# Substitutions in a minibinder against a Shewanella DUF6916 domain-containing protein

Target sequence: MIDQANNLPIPSYQTFKQLIGKTVNVEDPQGNHLELIIDEIVTGSAHNQNYESFTTRLKDTLPNRVPQGCYTFSHPIIGKQWLFCSAISATQYEIVINREVEL

Starting binder, 77 residues: QLYSKIDLTPEPGPKSDKDVIAEPQADGSVIFYVRASVDGDKYYYFEAEGPKLNEQQIINTAAGLKKALIREIKLLQ

Structure prediction before any mutation:
């Protein structure tokens, strides 16, 4: 059973921007699912045309549902992505993305 | 070991030369060794295991783990 989460490239800044306001599914290692909303995309100081550095911020309508850890995030636009997610408050989370832009 | 939460257990002094080390395993999985200190005396150490990851996934997981560790240490202050 090949999971496509590990076959897709890390999503670009523009790809994540398309998801602002959208719901993504979050699956933990035990197979439990919940949904988070992508709230904003914040660029870091190193972000430029050759190297993307940004943080995807997500929000929940219920508190404390996503302990810090790695989860499978899915949406048709990004496929399945295994990403580290950390809580910044009871209902807010972030995913740090750094990627080289290939030609 | 699969993570469910980062365990913050302080240690006296560093156990490694680097803040983040990602070690590919023989079965293709990756173990991350992450450490940080905000006061120079207490070091906090995480160990996290992921599946087979490409280089981009390794870079991003390491960056996220370090940022999260620093955030957790600051909350303990």
């Amino acid at each position: 059973m090949i999971d496509q989460a590990n076959n897709l490239p890390i999503p670009s800044y523009q790809t994540f921007k398309q998801l602002i306001g959208k719901t993504v599914n979050v699956e933990d290692p035990q197979g439990n699912h919940l949904e988070l909303i992508i709230d904003e995309i914040v660029t870091g100081s190193a972000h430029n045309q050759n190297y993307e550095s940004f943080t995807t911020r997500l929000k929940d309508t219920l508190p404390n549902r996503v302990p810090q850890g790695c989860y499978t995030f899915s949406h048709p636009i990004i496929g399945k992505q295994w990403l580290f997610c950390s809580a910044i408050s009871a209902t807010q989370y972030e995913i740090v993305i750094n990627r080289e832009v290939e030609l | 070991q699969l993570y469910s939460k980062i365990d913050l257990t302080p240690e006296p002094g560093p156990k490694s030369d680097k803040d983040v080390i990602a070690e590919p395993q023989a079965d293709g999985s990756v173990i991350f060794y992450v450490r940080a200190s905000v006061d120079g005396d207490k070091y906090y150490y995480f160990e996290a295991e992921g599946p087979k990851l490409n280089e981009q996934q390794i870079i991003n997981t390491a960056a996220g783990l370090k940022k999260a560790l620093i955030r957790e240490i600051k909350l303990l202050q």

The site on this DUF6916 domain-containing protein was mostly a surface of strands. Target Trp82 and Phe84 met binder loop residues and helix 1, which also hydrogen-bonded to the backbone of target Asn98 and formed salt bridges with target Glu94. All structures and binding effects here came from calculation, not experiment.

Each step was compared with the parent sequence, the best design up to that point. Substituted positions always belong to the binder.

## Step 1: Ile6Leu

Ile6Leu was predicted to be tolerated, with about the same result as the parent sequence. In its loop, Ile6 had rested against target Gln68 and Phe84, whereas leucine made no steady contact, suggesting that those contacts contributed little here. Ile6 stayed.

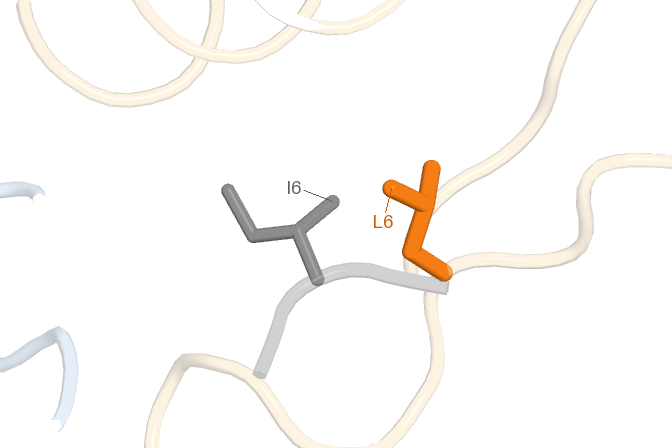
Ile6Leu, with the old binder laid onto the new pose and no target residue near enough to draw; close-ups show old side chains gray, new ones orange and target residues blue. Dashes in these pictures mark polar contacts in a single prediction; a bond that most other predictions lack is treated as absent in the text.

## Step 2: Leu65Ser

Leu65Ser came out behind in the prediction. Leu65, in helix 1, had leaned on target Phe84, and the serine variant could not be placed with confidence. A small hydroxyl side chain probably covered the aromatic ring poorly, and leucine was retained.

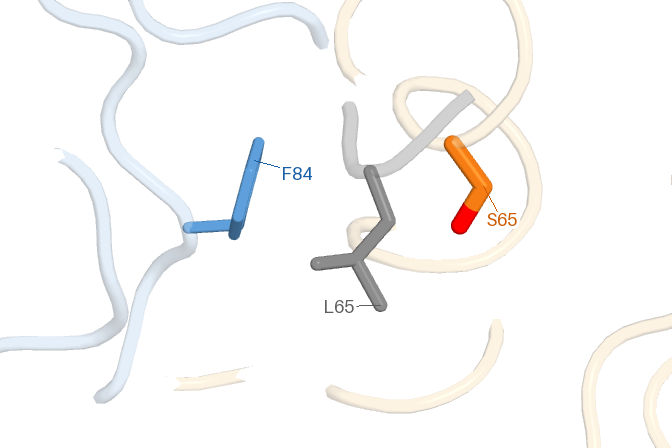
Leu65Ser beside target Phe84.

## Step 3: Leu53Met

Leu53Met was predicted to boost binding greatly and entered the parent sequence. Both side chains reached from a loop to target Trp82, so the contacts alone did not explain the gain. Flexible, unbranched methionine, with its polarizable sulfur, may have fitted the indole ring better.

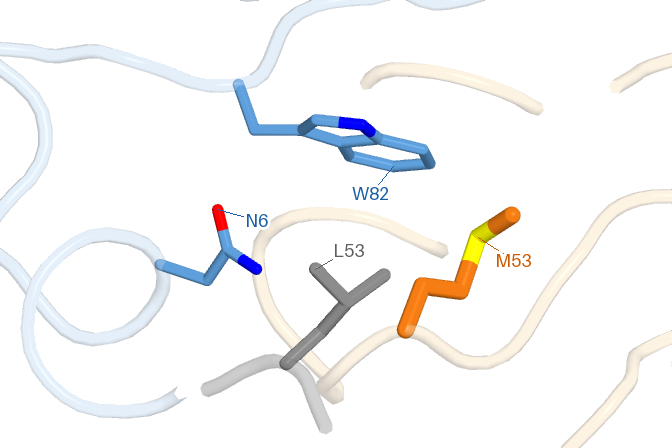
Leu53Met with target Asn6 and Trp82.

## Step 4: Ile6Leu

Ile6Leu, now alongside Met53, was strongly disfavored by the calculation and discarded. In this parent sequence Ile6 had no steady partner, while leucine reached target Gln68 and Phe84, and binder Phe46 gained contact with target Cys70. These added contacts left the setback unexplained.

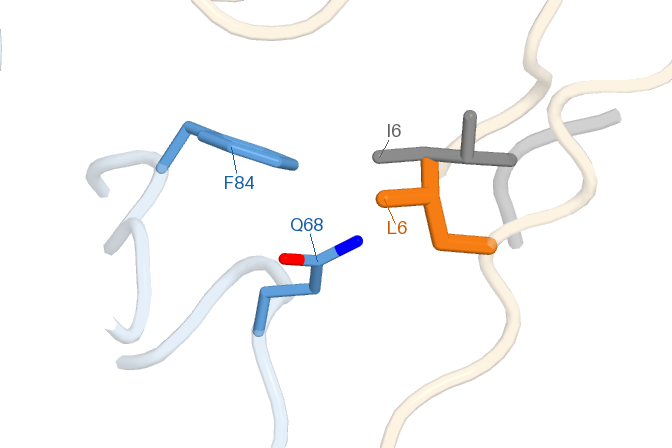
Ile6Leu with target Gln68 and Phe84, the old binder laid onto the new pose.

## Step 5: Asp41Lys

Asp41Lys left predicted binding essentially unchanged and was not kept. Neither loop side chain held a steady contact with the target, which may be why reversing the charge mattered little. The pose shifted, and binder Arg71 gained hydrogen bonds to target Ser86 and the backbone of Ala87, without net benefit.

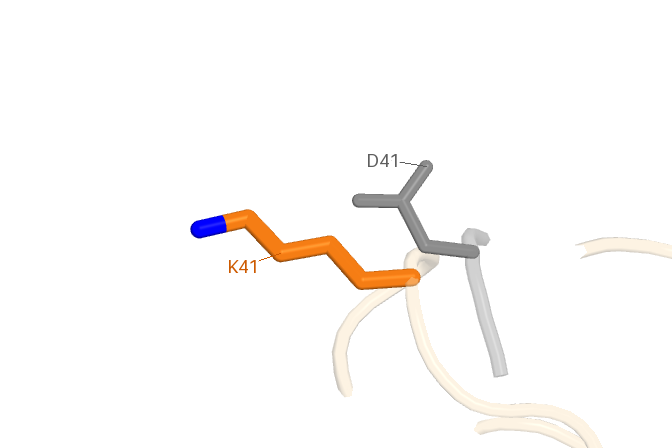
Asp41Lys, with no target residue close enough to show.

## Step 6: Phe32Leu

Phe32Leu was predicted to weaken binding, so phenylalanine remained. This position in strand 2 had no lasting target contact with either residue. Any effect was presumably indirect, perhaps through the binder's own packing.

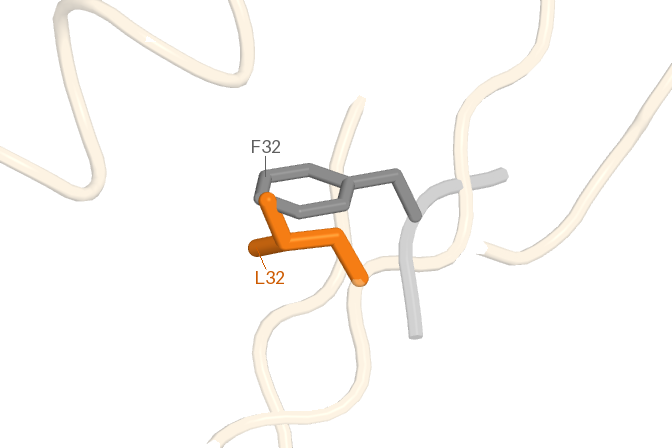
Phe32Leu, with no target residue within drawing distance.

## Step 7: Leu2Ile, Gln56Asn and Arg71Lys

Together, Leu2Ile, Gln56Asn and Arg71Lys came out far behind in the prediction and were dropped. Loop residue Leu2 had contacted target Cys70 and Phe84. In helix 1, Gln56 had met target Ile10 and hydrogen-bonded to the Asn98 backbone, while Arg71 had lain against target Ile88 and paired with Glu94.

The variant had no reliable pose. Although conservative, the substitutions changed branching or shortened reach at established contacts, and any of them could have been responsible.

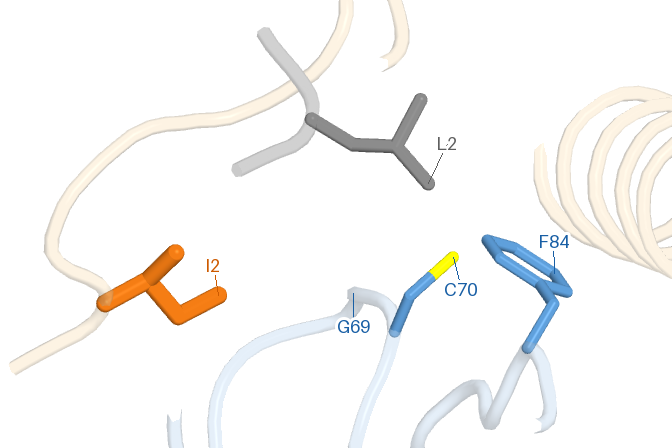
Leu2Ile with target Gly69, Cys70 and Phe84, the variant laid onto the earlier pose.

## Step 8: Ile6Leu and Ala48Val

The calculation disfavored Ile6Leu with Ala48Val, and neither was adopted. Both original residues lacked steady target contacts. Leu6 now met target Gly69 and Phe84, and Val48, in strand 3, met target Cys70 and Trp82. The extra nonpolar contact did not account for the decline.

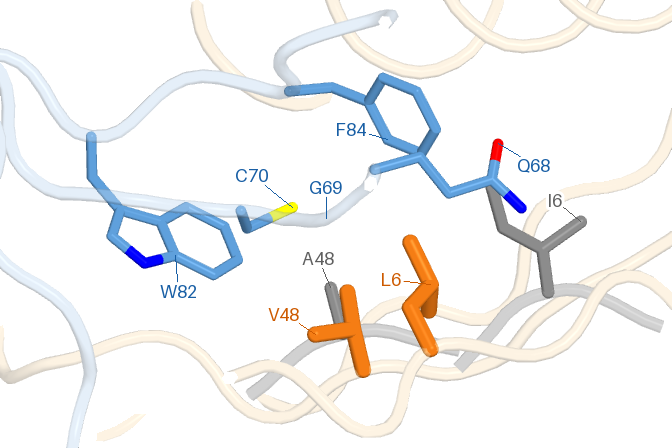
Ile6Leu and Ala48Val with target Gln68, Gly69, Cys70, Trp82 and Phe84, the old binder laid onto the new pose.

## Step 9: Leu2Glu

Leu2Glu was predicted to be very damaging and was rejected. Glutamate lost the leucine's contacts with target Cys70 and Phe84, plausibly because a carboxylate is costly to bury against nonpolar groups. The pose moved, bringing binder Phe46 to target Cys70 and binder Glu72 to target Ser86, but this did not compensate.

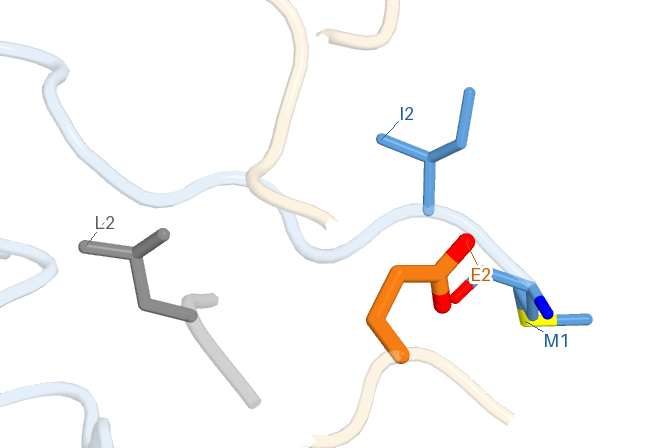
Leu2Glu with target Met1 and Ile2, the old binder laid onto the new pose.

## Step 10: Asn54Gln, Ile59Val and Ala68Val

Asn54Gln, Ile59Val and Ala68Val were jointly predicted to diminish binding sharply, and the parent sequence stood. Loop residue Asn54 had hydrogen-bonded to the backbone of target Asn6. In helix 1, Ile59 had grazed target Asn98, and Ala68 had brushed target Gln68 and Ser86.

No dependable pose emerged. A displaced amide or the bulkier, less helix-friendly Val68 might have contributed, but the effects could not be separated.

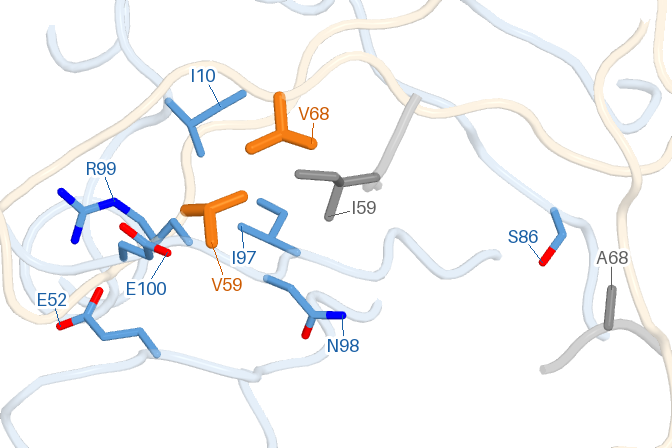
Ile59Val and Ala68Val with target Ile10, Ser86 and Asn98 among their neighbors, the variant laid onto the earlier pose.

## Step 11: Phe32Leu and Glu72Gln

Phe32Leu with Glu72Gln fell far behind in the prediction and was set aside. Neither original residue had steadily engaged the target. Leu32 made glancing contact with target Trp82, and Gln72, in helix 1, hydrogen-bonded to target Gln68. These contacts did not explain the loss, though Phe32Leu alone had already been disfavored in this parent sequence.

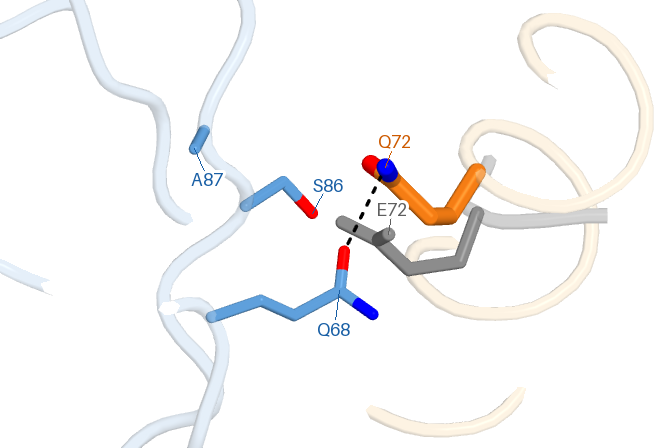
Glu72Gln with target Gln68, Ser86 and Ala87, the old binder laid onto the new pose.

## Step 12: Thr9Lys and Gly50Phe

Thr9Lys and Gly50Phe were predicted to strengthen binding as a pair, and both were carried forward. Loop position 9 had no steady contact before or after. In strand 3, where glycine had offered no side chain, Phe50 reached target Cys70 and Phe84. Covering that nonpolar patch was a plausible explanation, although neither substitution was tested alone.

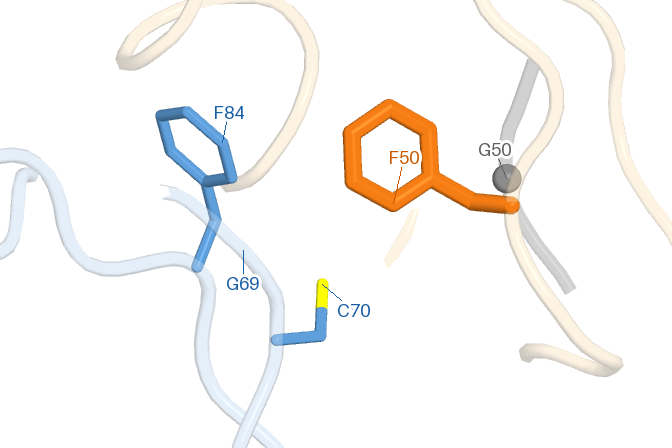
Gly50Phe with target Gly69, Cys70 and Phe84.

## Step 13: Phe32Leu

Phe32Leu, now with Lys9 and Phe50 present, was favored by the calculation and joined the parent sequence. Position 32 still had no steady target partner. Elsewhere, binder Leu2 gained contact with target Val26 and a backbone-to-backbone hydrogen bond with Arg65, and binder Ser4 bonded to the backbone of target Gln68. Phe50 lost contact with target Phe84.

The smaller residue may have let the N-terminal loop settle differently. The reversal from step 6 suggested that its effect depended on the surrounding sequence.

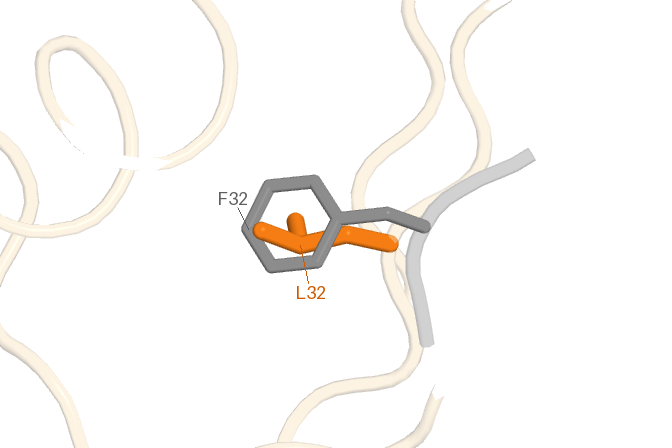
Phe32Leu, with no target residue near enough to appear.

## Step 14: Leu8Phe, Gln56Glu and Ile59Asp

Leu8Phe, Gln56Glu and Ile59Asp came out about level in the prediction and were not retained. In the loop, Phe8 only skimmed target Gln68, which Leu8 had contacted more fully. Glu56 stayed against target Ile10 but hydrogen-bonded to that residue's backbone instead of Asn98's. Asp59 lost the isoleucine's slight contact with Asn98.

Binder Asn60 gained contact with target Asn98, while binder Ala63 and Lys67 left target Val96. Gains and losses may have cancelled.

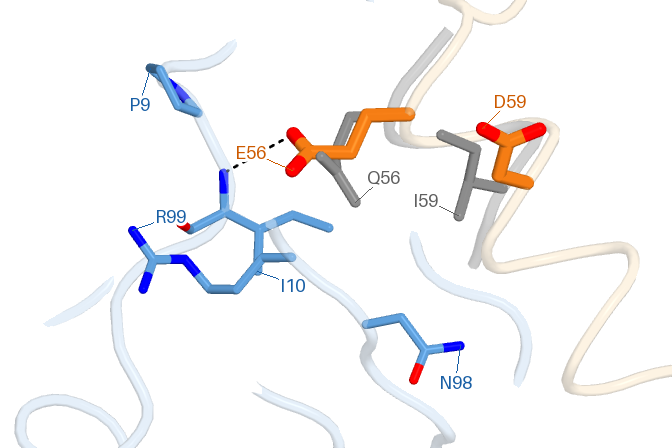
Gln56Glu and Ile59Asp with target Pro9, Ile10, Asn98 and Arg99.

## Step 15: Gln57Asp

Gln57Asp was predicted to weaken binding severely, so glutamine stayed. Both residues contacted target Trp82 from helix 1, but a short, charged side chain probably suited the indole less well. The pose shifted: binder Leu2 lost target Val26, Asn32 and His33, while binder Tyr3 gained contacts with target Ala87 and Ser89 and a hydrogen bond from its backbone to Asn64.

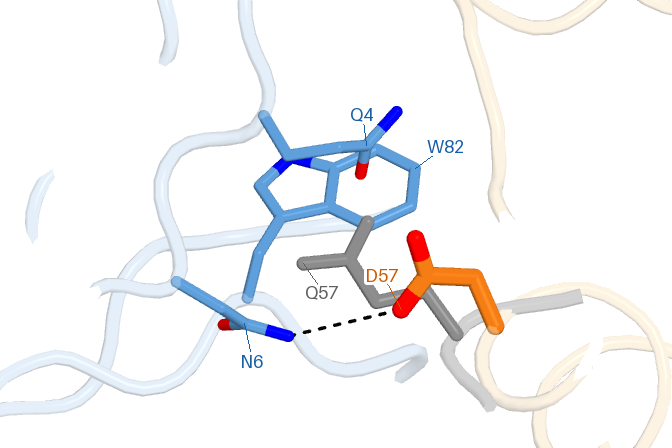
Gln57Asp with target Gln4, Asn6 and Trp82.

## Step 16: Ile6Leu, Ile31Lys and Lys67Gln

Ile6Leu, Ile31Lys and Lys67Gln were predicted to be advantageous together, and all were kept. Position 6 exchanged target Gly69 for Phe84, while position 31, in strand 2, remained without a steady partner. In helix 1, Gln67 replaced the lysine's salt bridge to target Glu94 with a hydrogen bond, preserving the hydrogen bond to Thr55 and the packing against Glu94 and Val96.

Binder Ile59 gained contact with target Asn98, and binder Leu8 lost target Gln68. No single substitution could be credited.

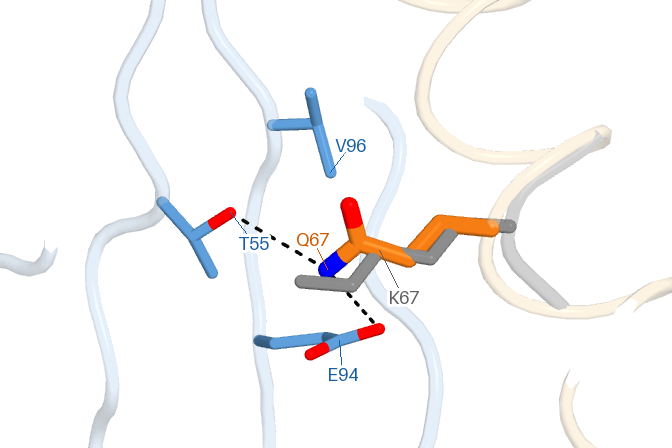
Lys67Gln with target Thr55, Glu94 and Val96.

## The resulting design

The best design overall came from step 16 and carried Ile6Leu, Thr9Lys, Ile31Lys, Phe32Leu, Gly50Phe, Leu53Met and Lys67Gln. It came out far ahead of the start in the prediction, with a confidently modelled interface.

Final sequence: QLYSKLDLKPEPGPKSDKDVIAEPQADGSVKLYVRASVDGDKYYYFEAEFPKMNEQQIINTAAGLKQALIREIKLLQ

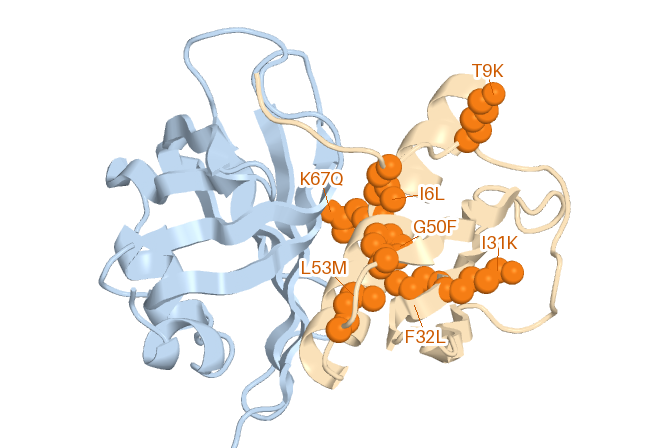
The final complex, with the target pale blue, the binder pale orange and side chains that differ from the start as orange spheres.

## What this target wants from a binder

The predictions favored nonpolar cover for target Trp82, Phe84 and Cys70. Methionine at binder position 53, against Trp82, gave the clearest single gain. Leu65 suited Phe84, and Phe50, introduced in a pair, lay against Cys70. Binder Leu2 ended among target Val26, Leu34, Val66 and Tyr71, supported by a backbone hydrogen bond to Arg65.

Along helix 1, the favored design used amides: Gln57 against target Trp82, Gln56 and Asn60 bonding to the target Asn98 backbone, and Gln67 bonding to target Thr55 and Glu94. Binder Arg71 retained its salt bridge to Glu94.

The predictions argued against glutamate at binder position 2, aspartate at 57, serine at 65, and the combined conservative swaps at 2, 56 and 71. Additional contacts did not reliably help, and leucine at positions 6 and 32 fared differently across backgrounds, so such substitutions need reassessing whenever the parent sequence changes.